# Antibody Fv design against a KdpD-associated response regulator

The target was the DNA-binding response regulator in a two-component regulatory system with KdpD, from Actinomycetes.

Target sequence, possibly a single domain: MRRGTEVKLTPTEWHLVEALVRRAGTLVPGAQLLAEVWGPGYENQGNYLRVYFAQLRRKLEDVPSAPRHFITEPGLGYRFEP

Starting Fv, numbered sequentially along each chain: VH: EVQLQESGPSLVKPSQTLSLTCSVTGDFISFHLRSWIRKFPGNKLEYMGYINFLGDIYYHPSLKSRISITRDTSKNQYYLQLNSVTTEDTATYYCASHQDYVWGAGTTVTVSS VL: DIVLTQSPATLSVTPGDSVSLSCRASQSVLEALHWYQQKSHESPRLLIKYATTLESGIPSRFSGSGSGTDFTLSINSVETEDFGMYFCQQGLSVPVTFGGGTKLEIK

Co-folded model of the target and the binder:
Amino acid sequence: MRRGTEVKLTPTEWHLVEALVRRAGTLVPGAQLLAEVWGPGYENQGNYLRVYFAQLRRKLEDVPSAPRHFITEPGLGYRFEP
Amino acid sequence: EVQLQESGPSLVKPSQTLSLTCSVTGDFISFHLRSWIRKFPGNKLEYMGYINFLGDIYYHPSLKSRISITRDTSKNQYYLQLNSVTTEDTATYYCASHQDYVWGAGTTVTVSS
Amino acid sequence: DIVLTQSPATLSVTPGDSVSLSCRASQSVLEALHWYQQKSHESPRLLIKYATTLESGIPSRFSGSGSGTDFTLSINSVETEDFGMYFCQQGLSVPVTFGGGTKLEIK
Repeated sequence: MRRGTEVKLTPTEWHLVEALVRRAGTLVPGAQLLAEVWGPGYENQGNYLRVYFAQLRRKLEDVPSAPRHFITEPGLGYRFEP
Repeated sequence: EVQLQESGPSLVKPSQTLSLTCSVTGDFISFHLRSWIRKFPGNKLEYMGYINFLGDIYYHPSLKSRISITRDTSKNQYYLQLNSVTTEDTATYYCASHQDYVWGAGTTVTVSS
Repeated sequence: DIVLTQSPATLSVTPGDSVSLSCRASQSVLEALHWYQQKSHESPRLLIKYATTLESGIPSRFSGSGSGTDFTLSINSVETEDFGMYFCQQGLSVPVTFGGGTKLEIK
């Protein structure tokens, strides 16, 4: 990650970043991302993604309220912009 | 290198409990989703359930009344218990990981008198 | 339950042929569809994850395509080590389900 300081990711955060970076620039539907990171059957737990994206932005974005990398497209999905 | 290895009995009598252990090397079991999958005679695969890295559990609805999946992080092992087995539970049992898609070698369990 | 229907059930080919294997889902699984190979006396091996992503260490002659309900595994120029069973699996919803398999065999 881009931090000169130590940034520690939980296992959930690590899996989420890995899934998004593997598809950098590509919109991933939230249901698919949930199933990939938490497991099949989690596809309807959209609140988990909102919480974890907020956490990732706080850890990894310069300005978390104006993210440049961890992007939400409401109603459509999520993506990582390099 | 991550490896998963199943262990347990190869023969179980009807109505008994089938107990299997998955030993994991090269990885901490709490880092990935850990599952049990079985293959019946005739090559049909059934996903039995999982325990994810948060400790949350999913069981296949047809097994829910008699299946238990647990883990012991200090031993780096996770376990399958299947109660009240019948001859229809004869299968090859695999432990597997979801995020890295690693499967164990499989252990064949026969349920017979 | 999401039913995965694989066709054909058996595909007989000569090494060097190019083939395609079909997997159809009874409802959309987005891209959460994975392809496995299982040879006799071996455990399943992942070939393609999330419809199109080739797993590390898998030969480039394997490829995957599709999304939603219709998926294809392609093998360009089949080699003798490719004969065996091929399964698709959806990982979106519970119960997690597998296709019935396609047997790739030598003609």

Nothing was measured here; all structures and outcomes are computed predictions.

## Design 1

Heavy Phe31→Leu in CDR-H1 was paired with light Val96→Phe in CDR-L3. The phenylalanine had rested against target Pro11, Trp14 and His15, its backbone hydrogen-bonding to His15, and the valine against target Pro40.

Against the target, this form was predicted to perform far worse than the start, which remained the working design. The model found no reliable placement. Crowding at target Pro40 is plausible, but neither swap was tested alone.

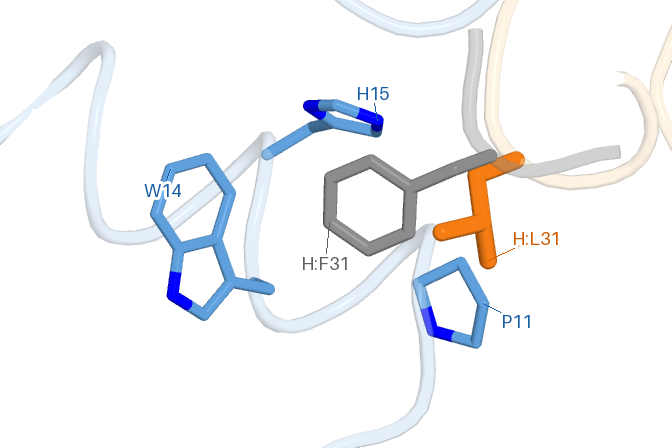
Heavy Phe31→Leu overlaid on the earlier pose, with the old side chain gray, the new orange, and target Pro11, Trp14 and His15 blue. Throughout, dashed lines are the polar contacts of just the one model drawn; the text counts only contacts that most of the models share.

## Design 2

Heavy Phe31→Glu replaced the same ring, beside target Pro11, Trp14 and His15, with an acid.

The predicted consequence was stronger binding, and this became the working design. Only the backbone bond to target His15 survived at this position, and heavy Gln99 lost its contacts with target His15 and Val37. These losses do not explain the gain, though they suggest the ring was dispensable.

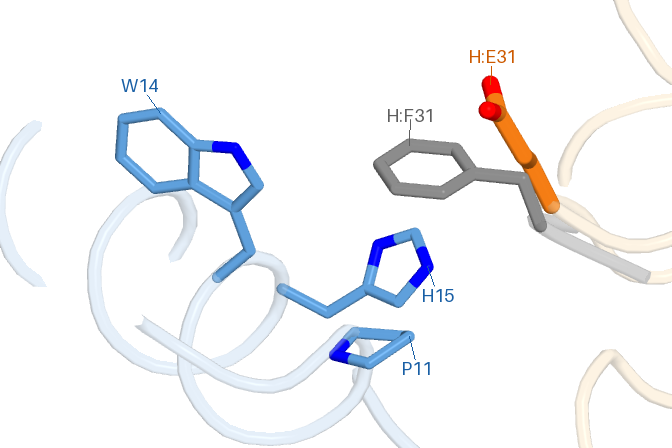
Heavy Phe31→Glu with target Pro11, Trp14 and His15.

## Design 3

Light Leu30→Asn changed a CDR-L1 residue that lay against target Ala31 and Gln32.

According to the prediction, the variant bound worse than the working design, and it was dropped. Asparagine reached only target Gln32, and several contacts shifted elsewhere. A polar amide probably covered the methyl group of target Ala31 less well than leucine.

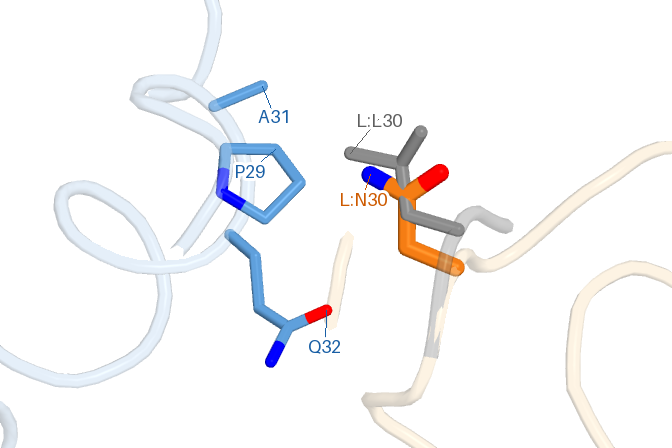
Light Leu30→Asn with target Pro29, Ala31 and Gln32.

## Design 4

This design combined heavy Tyr50→Leu (CDR-H2), light Tyr50→Phe (CDR-L2) and light Leu92→Gly (CDR-L3). The heavy tyrosine had touched target Pro40 and hydrogen-bonded to its backbone, while the light tyrosine met target Glu36. The leucine had contacted target Ala31 and Glu43 and shared a backbone hydrogen bond with Gly41.

This form was predicted to perform far worse than the working design and was discarded. No dependable pose emerged. Removing hydroxyls and loosening CDR-L3 with glycine could each have contributed.

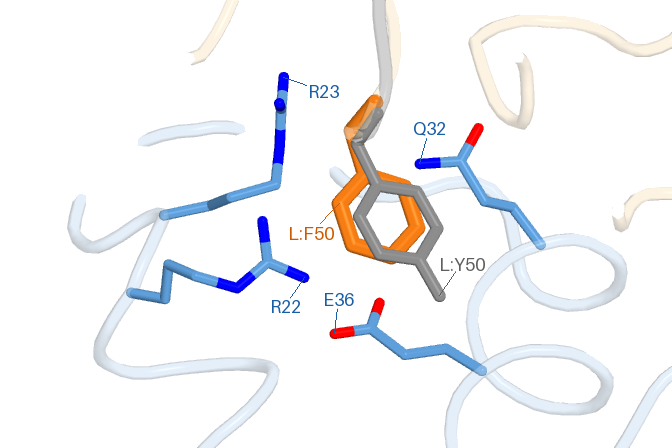
Light Tyr50→Phe overlaid on the earlier pose, with target Arg22, Arg23, Gln32 and Glu36.

## Design 5

Heavy Phe53→Pro in CDR-H2 came with light Ala32→Ser in CDR-L1. The ring had covered target Pro11, Thr12 and His15; the alanine grazed target Gln32.

The computed result was roughly preserved binding, and neither swap was kept. Proline only brushed target Pro11 and Thr12, and serine stayed marginal. New contacts from heavy His32 and Gln99 to target His15, and heavy Asp56 to target Tyr42, may have compensated.

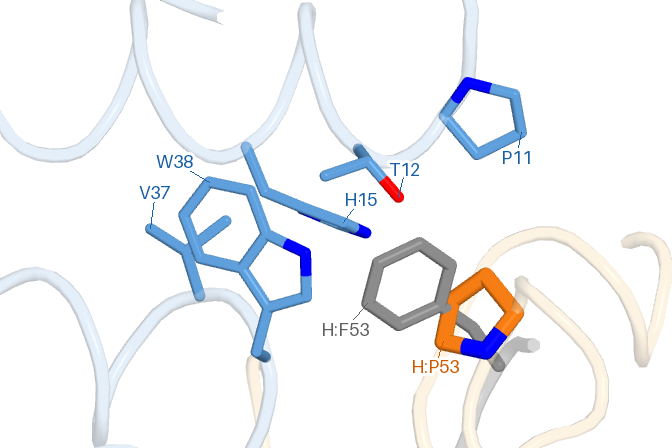
Heavy Phe53→Pro with target Pro11, Thr12, His15, Val37 and Trp38.

## Design 6

Light Glu31→Ser changed a CDR-L1 residue that formed a salt bridge with target Arg23 and hydrogen-bonded through its backbone to target Gln32.

In the prediction, the variant bound much like the working design, which stayed in place. Serine lost the bridge but kept the backbone bond, suggesting that this charge pair added little.

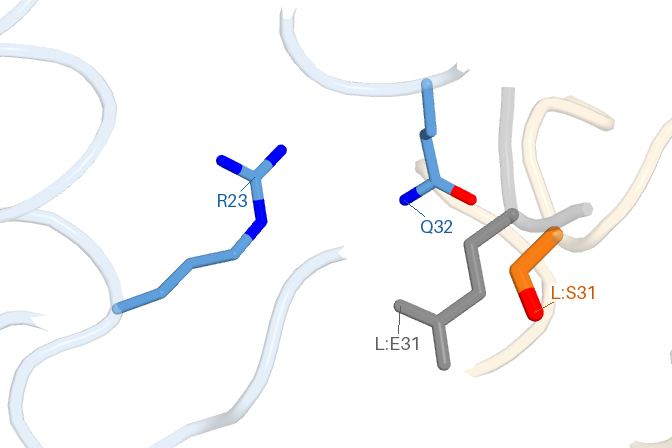
Light Glu31→Ser with target Arg23 and Gln32.

## Design 7

Heavy Phe28→Leu (CDR-H1), light Thr53→Glu (CDR-L2) and light Val94→Leu (CDR-L3) came together. Only the valine had steady contacts, with target Pro40 and Gly41.

Against the target, this form was predicted to perform better, and it became the working design. Light Glu53 lay against target Arg22 and formed salt bridges with Arg22 and Arg23. Light Leu94 kept the valine's partners, and heavy Leu28 made no lasting contact.

Heavy Asn52 traded the target Trp38 backbone for Tyr42, which heavy Leu54 also reached. Heavy His98 bonded to the target Ala35 backbone, while heavy Glu31 and Tyr50 shed some contact. Charge pairing is a likely contributor, although this design did not separate the swaps.

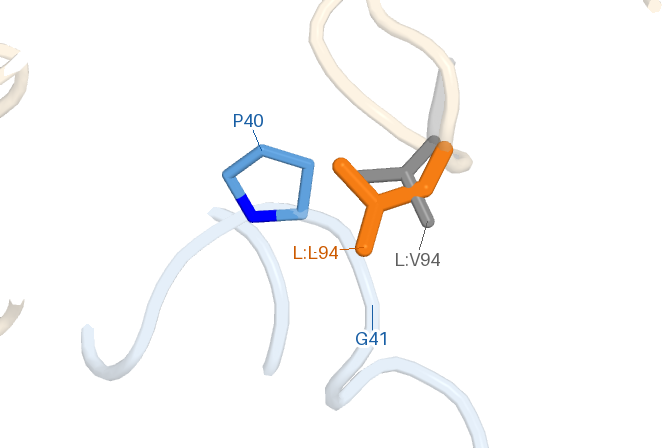
Light Val94→Leu with target Pro40 and Gly41.

## Design 8

Light Glu55→Gln neutralized a CDR-L2 residue with no persistent target contact.

The predicted consequence was essentially unchanged binding, and the swap was not kept. Glutamine also stayed clear, and heavy Leu54 lost touch with target Tyr42. The charge was probably too distant to matter.

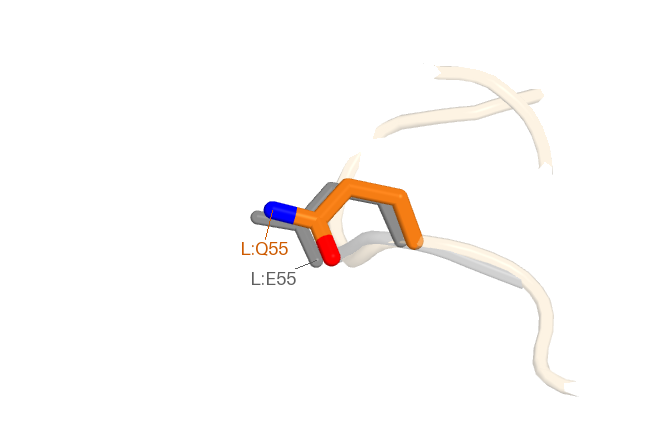
Light Glu55→Gln, with no target residue close enough to draw.

## Design 9

Heavy Tyr101→Phe in CDR-H3 accompanied light Gly91→Thr in CDR-L3. The tyrosine had no stable target contact, and the glycine skimmed target Ala35 and Pro40.

According to the prediction, the variant bound better, and both swaps entered the working design. Neither residue gained contacts, and light Tyr50 lost one with target Gln32, so the contacts leave the improvement unexplained. Threonine might have stiffened its loop, but either swap could be responsible.

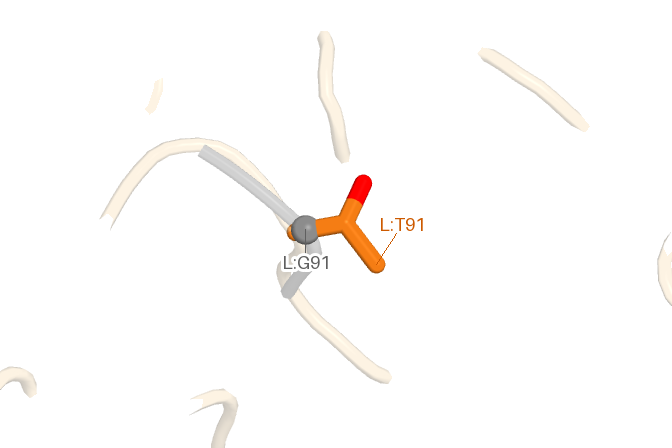
Light Gly91→Thr, with no target residue near enough to show.

## Design 10

The swaps were heavy Asp56→Tyr in CDR-H2, light Leu30→Glu and light Leu94→Gln. The aspartate had hydrogen-bonded to target Tyr42. Light Leu30 had covered target Ala31 and Gln32, and light Leu94 target Pro40 and Gly41.

This form was modelled as performing far worse than the working design and was rejected. It could not be placed with confidence. Making nonpolar contacts polar while replacing a hydrogen-bond partner may have removed too much support.

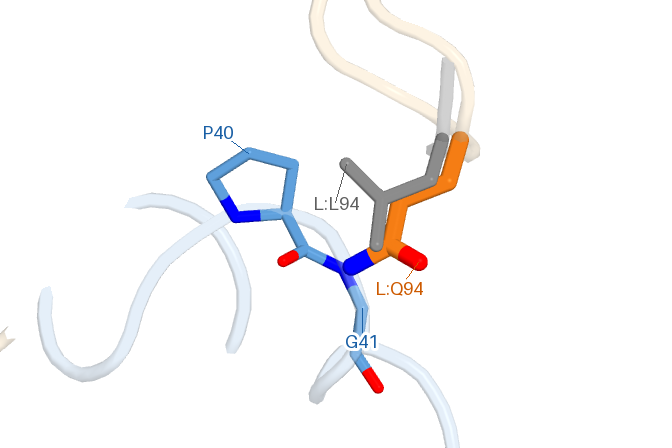
Light Leu94→Gln overlaid on the earlier pose, with target Pro40 and Gly41.

## Design 11

Light Tyr50→Glu replaced the ring that leaned on target Glu36.

The computed consequence was weaker binding, so tyrosine stayed. Glutamate hydrogen-bonded to target Gln32 but sat against the like-charged Glu36. Repulsion, perhaps with the lost contact between light Leu92 and target Ala31, seems to have outweighed new hydrogen bonds here and nearby.

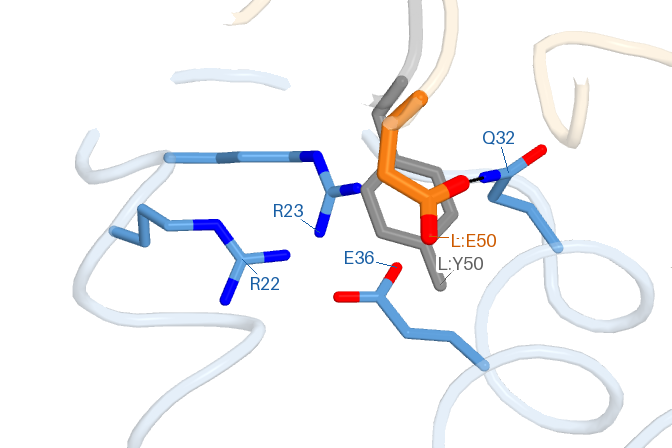
Light Tyr50→Glu with target Arg22, Arg23, Gln32 and Glu36.

## Design 12

Light Glu31→Ser was tried again, now that the glutamate made only its backbone bond to target Gln32.

The variant was predicted to bind about as well as the working design and was not adopted. Serine preserved that bond, as expected of an interaction that does not use the side chain.

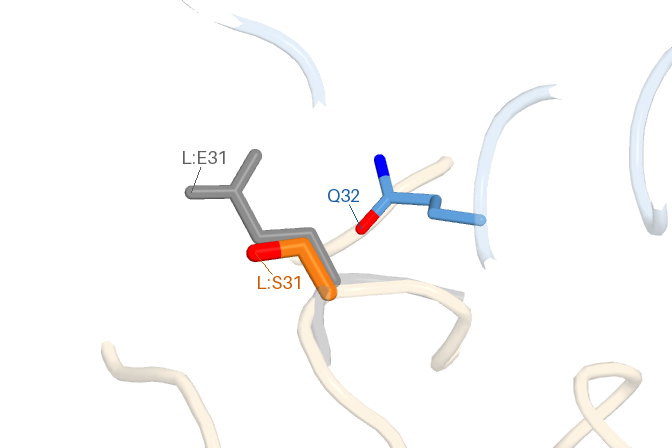
Light Glu31→Ser with target Gln32.

## Design 13

Light Leu94→Met put a flexible, unbranched side chain where leucine met target Pro40 and Gly41.

Against the target, this form was predicted to perform worse than the working design, so leucine stayed. Methionine held target Pro40 but lost Gly41, and heavy Leu54 left target Tyr42, although heavy Glu31 and Tyr50 gained contacts. Shape therefore seemed to matter beyond hydrophobicity.

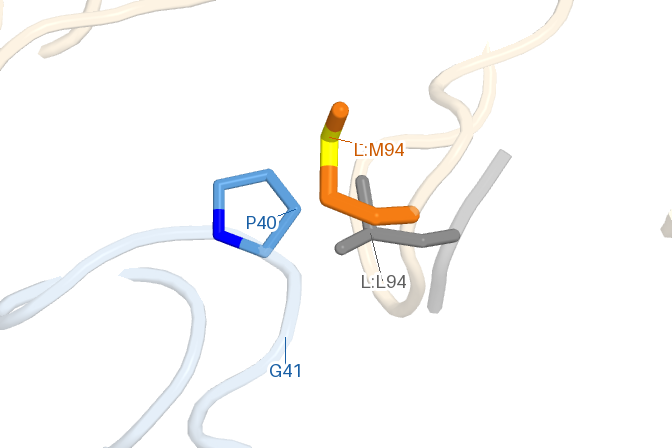
Light Leu94→Met with target Pro40 and Gly41.

## Design 14

Light Tyr50→Arg was combined with light Leu94→Thr. The tyrosine had touched target Glu36, and the leucine target Pro40 and Gly41.

The predicted result was weakened binding, and both swaps were dropped. Arginine contacted target Glu36 and Arg22 but brought positive charge near Arg22 and Arg23, and light Glu53 lost its bridge to target Arg23. Threonine reached only target Pro40. Repulsion, poorer loop coverage or both could account for the decline.

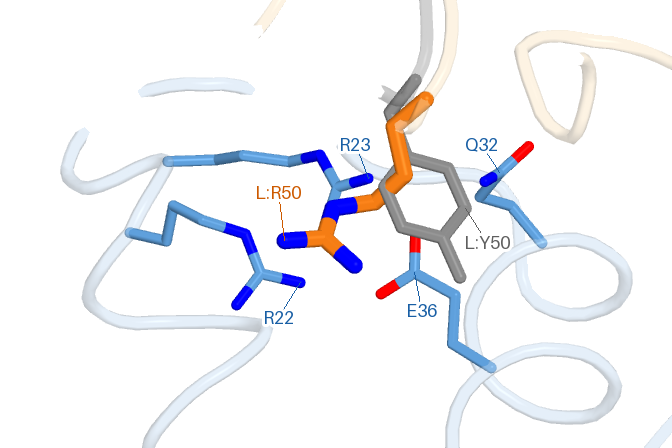
Light Tyr50→Arg with target Arg22, Arg23, Gln32 and Glu36.

## Design 15

Heavy Gln99→Lys in CDR-H3 came with light Ser93→Met in CDR-L3. The glutamine had rested on target His15; the serine grazed target Pro40 and Glu43.

According to the prediction, the variant bound worse than the working design, and it was set aside. Both positions kept their partners, while light Leu92 lost target Ala31. Lysine's charge may have been unwelcome beside the histidine, but the contacts gave no clear cause.

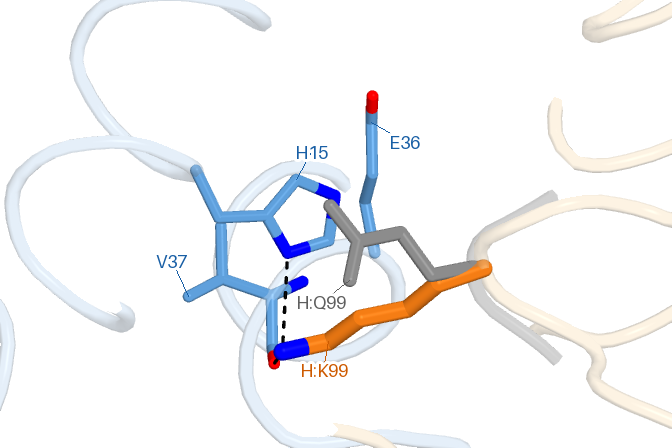
Heavy Gln99→Lys with target His15, Glu36 and Val37.

## Design 16

Light Glu53→Asn replaced the acid bridging target Arg22 and Arg23 with a shorter, neutral amide.

This form was predicted to perform worse than the working design, so glutamate stayed. Asparagine still touched target Arg22 but made neither bridge, and light Leu92 lost target Ala31. Light Glu31 picked up target Arg23 without restoring performance, suggesting that the acid's position mattered.

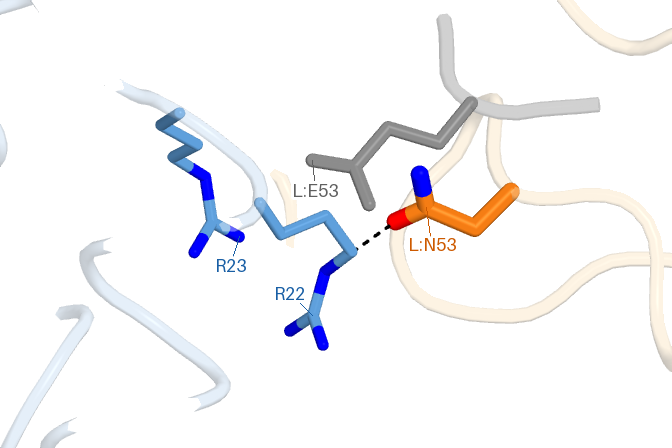
Light Glu53→Asn with target Arg22 and Arg23.

## Design 17

Light Thr91→Ala was paired with light Leu94→Ile. The threonine had lightly brushed target Ala35 and Pro40, while the leucine covered target Pro40 and Gly41.

The modelled consequence was weaker binding, and neither swap was kept. Both positions retained their contacts. Amid some gains elsewhere, heavy Leu54 lost target Tyr42 and light Leu92 lost target Ala31. Either swap may have subtly reshaped CDR-L3.

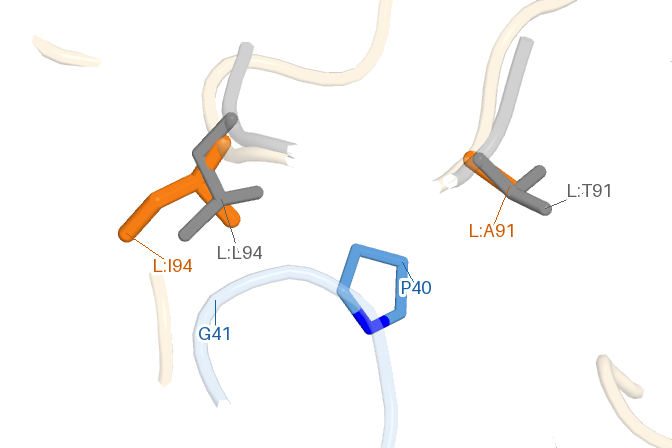
Light Leu94→Ile and Thr91→Ala with target Pro40 and Gly41.

## The final design and what the predictions favor

Design 9 was the best overall, with a confidently modelled interface and far better predicted performance than the start. It carried heavy Phe28→Leu, Phe31→Glu and Tyr101→Phe, and light Thr53→Glu, Gly91→Thr and Val94→Leu.

Final sequences: VH: EVQLQESGPSLVKPSQTLSLTCSVTGDLISEHLRSWIRKFPGNKLEYMGYINFLGDIYYHPSLKSRISITRDTSKNQYYLQLNSVTTEDTATYYCASHQDFVWGAGTTVTVSS VL: DIVLTQSPATLSVTPGDSVSLSCRASQSVLEALHWYQQKSHESPRLLIKYATELESGIPSRFSGSGSGTDFTLSINSVETEDFGMYFCQQTLSLPVTFGGGTKLEIK

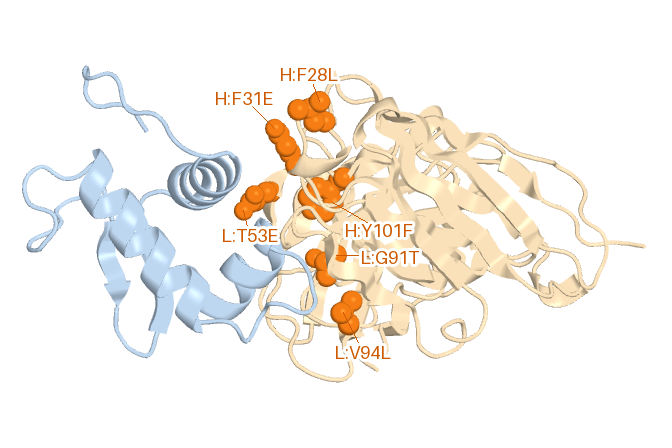
The final complex, with the target pale blue, the binder pale orange, and side chains that differ from the start as orange spheres.

Single swaps gave the clearest guidance on the light chain. The predictions favored an acid at light 53 facing target Arg22 and Arg23, leucine at light 94 over target Pro40 and Gly41, and nonpolar leucine at light 30 against target Ala31. At light 50, between target Glu36 and the arginines, they favored neutral tyrosine.

Other interface positions were changed only in combinations or not at all, so their requirements are less certain. Nonpolar light Leu92 and Val96 covered target Ala31 and Pro40, respectively. The heavy chain supplied hydrogen bonds: Tyr50 to the target Pro40 backbone, Asn52 and Asp56 to target Tyr42, and His98 to the target Ala35 and Glu36 backbones. Heavy Gln99 rested on target His15.

The predictions preferred glutamate to phenylalanine at heavy 31 and tolerated neutral replacements at light 31 and 55. They argued against charge at light 50, losing the acid at light 53, polar residues at light 30, and treating other hydrophobic side chains as equivalent to leucine at light 94.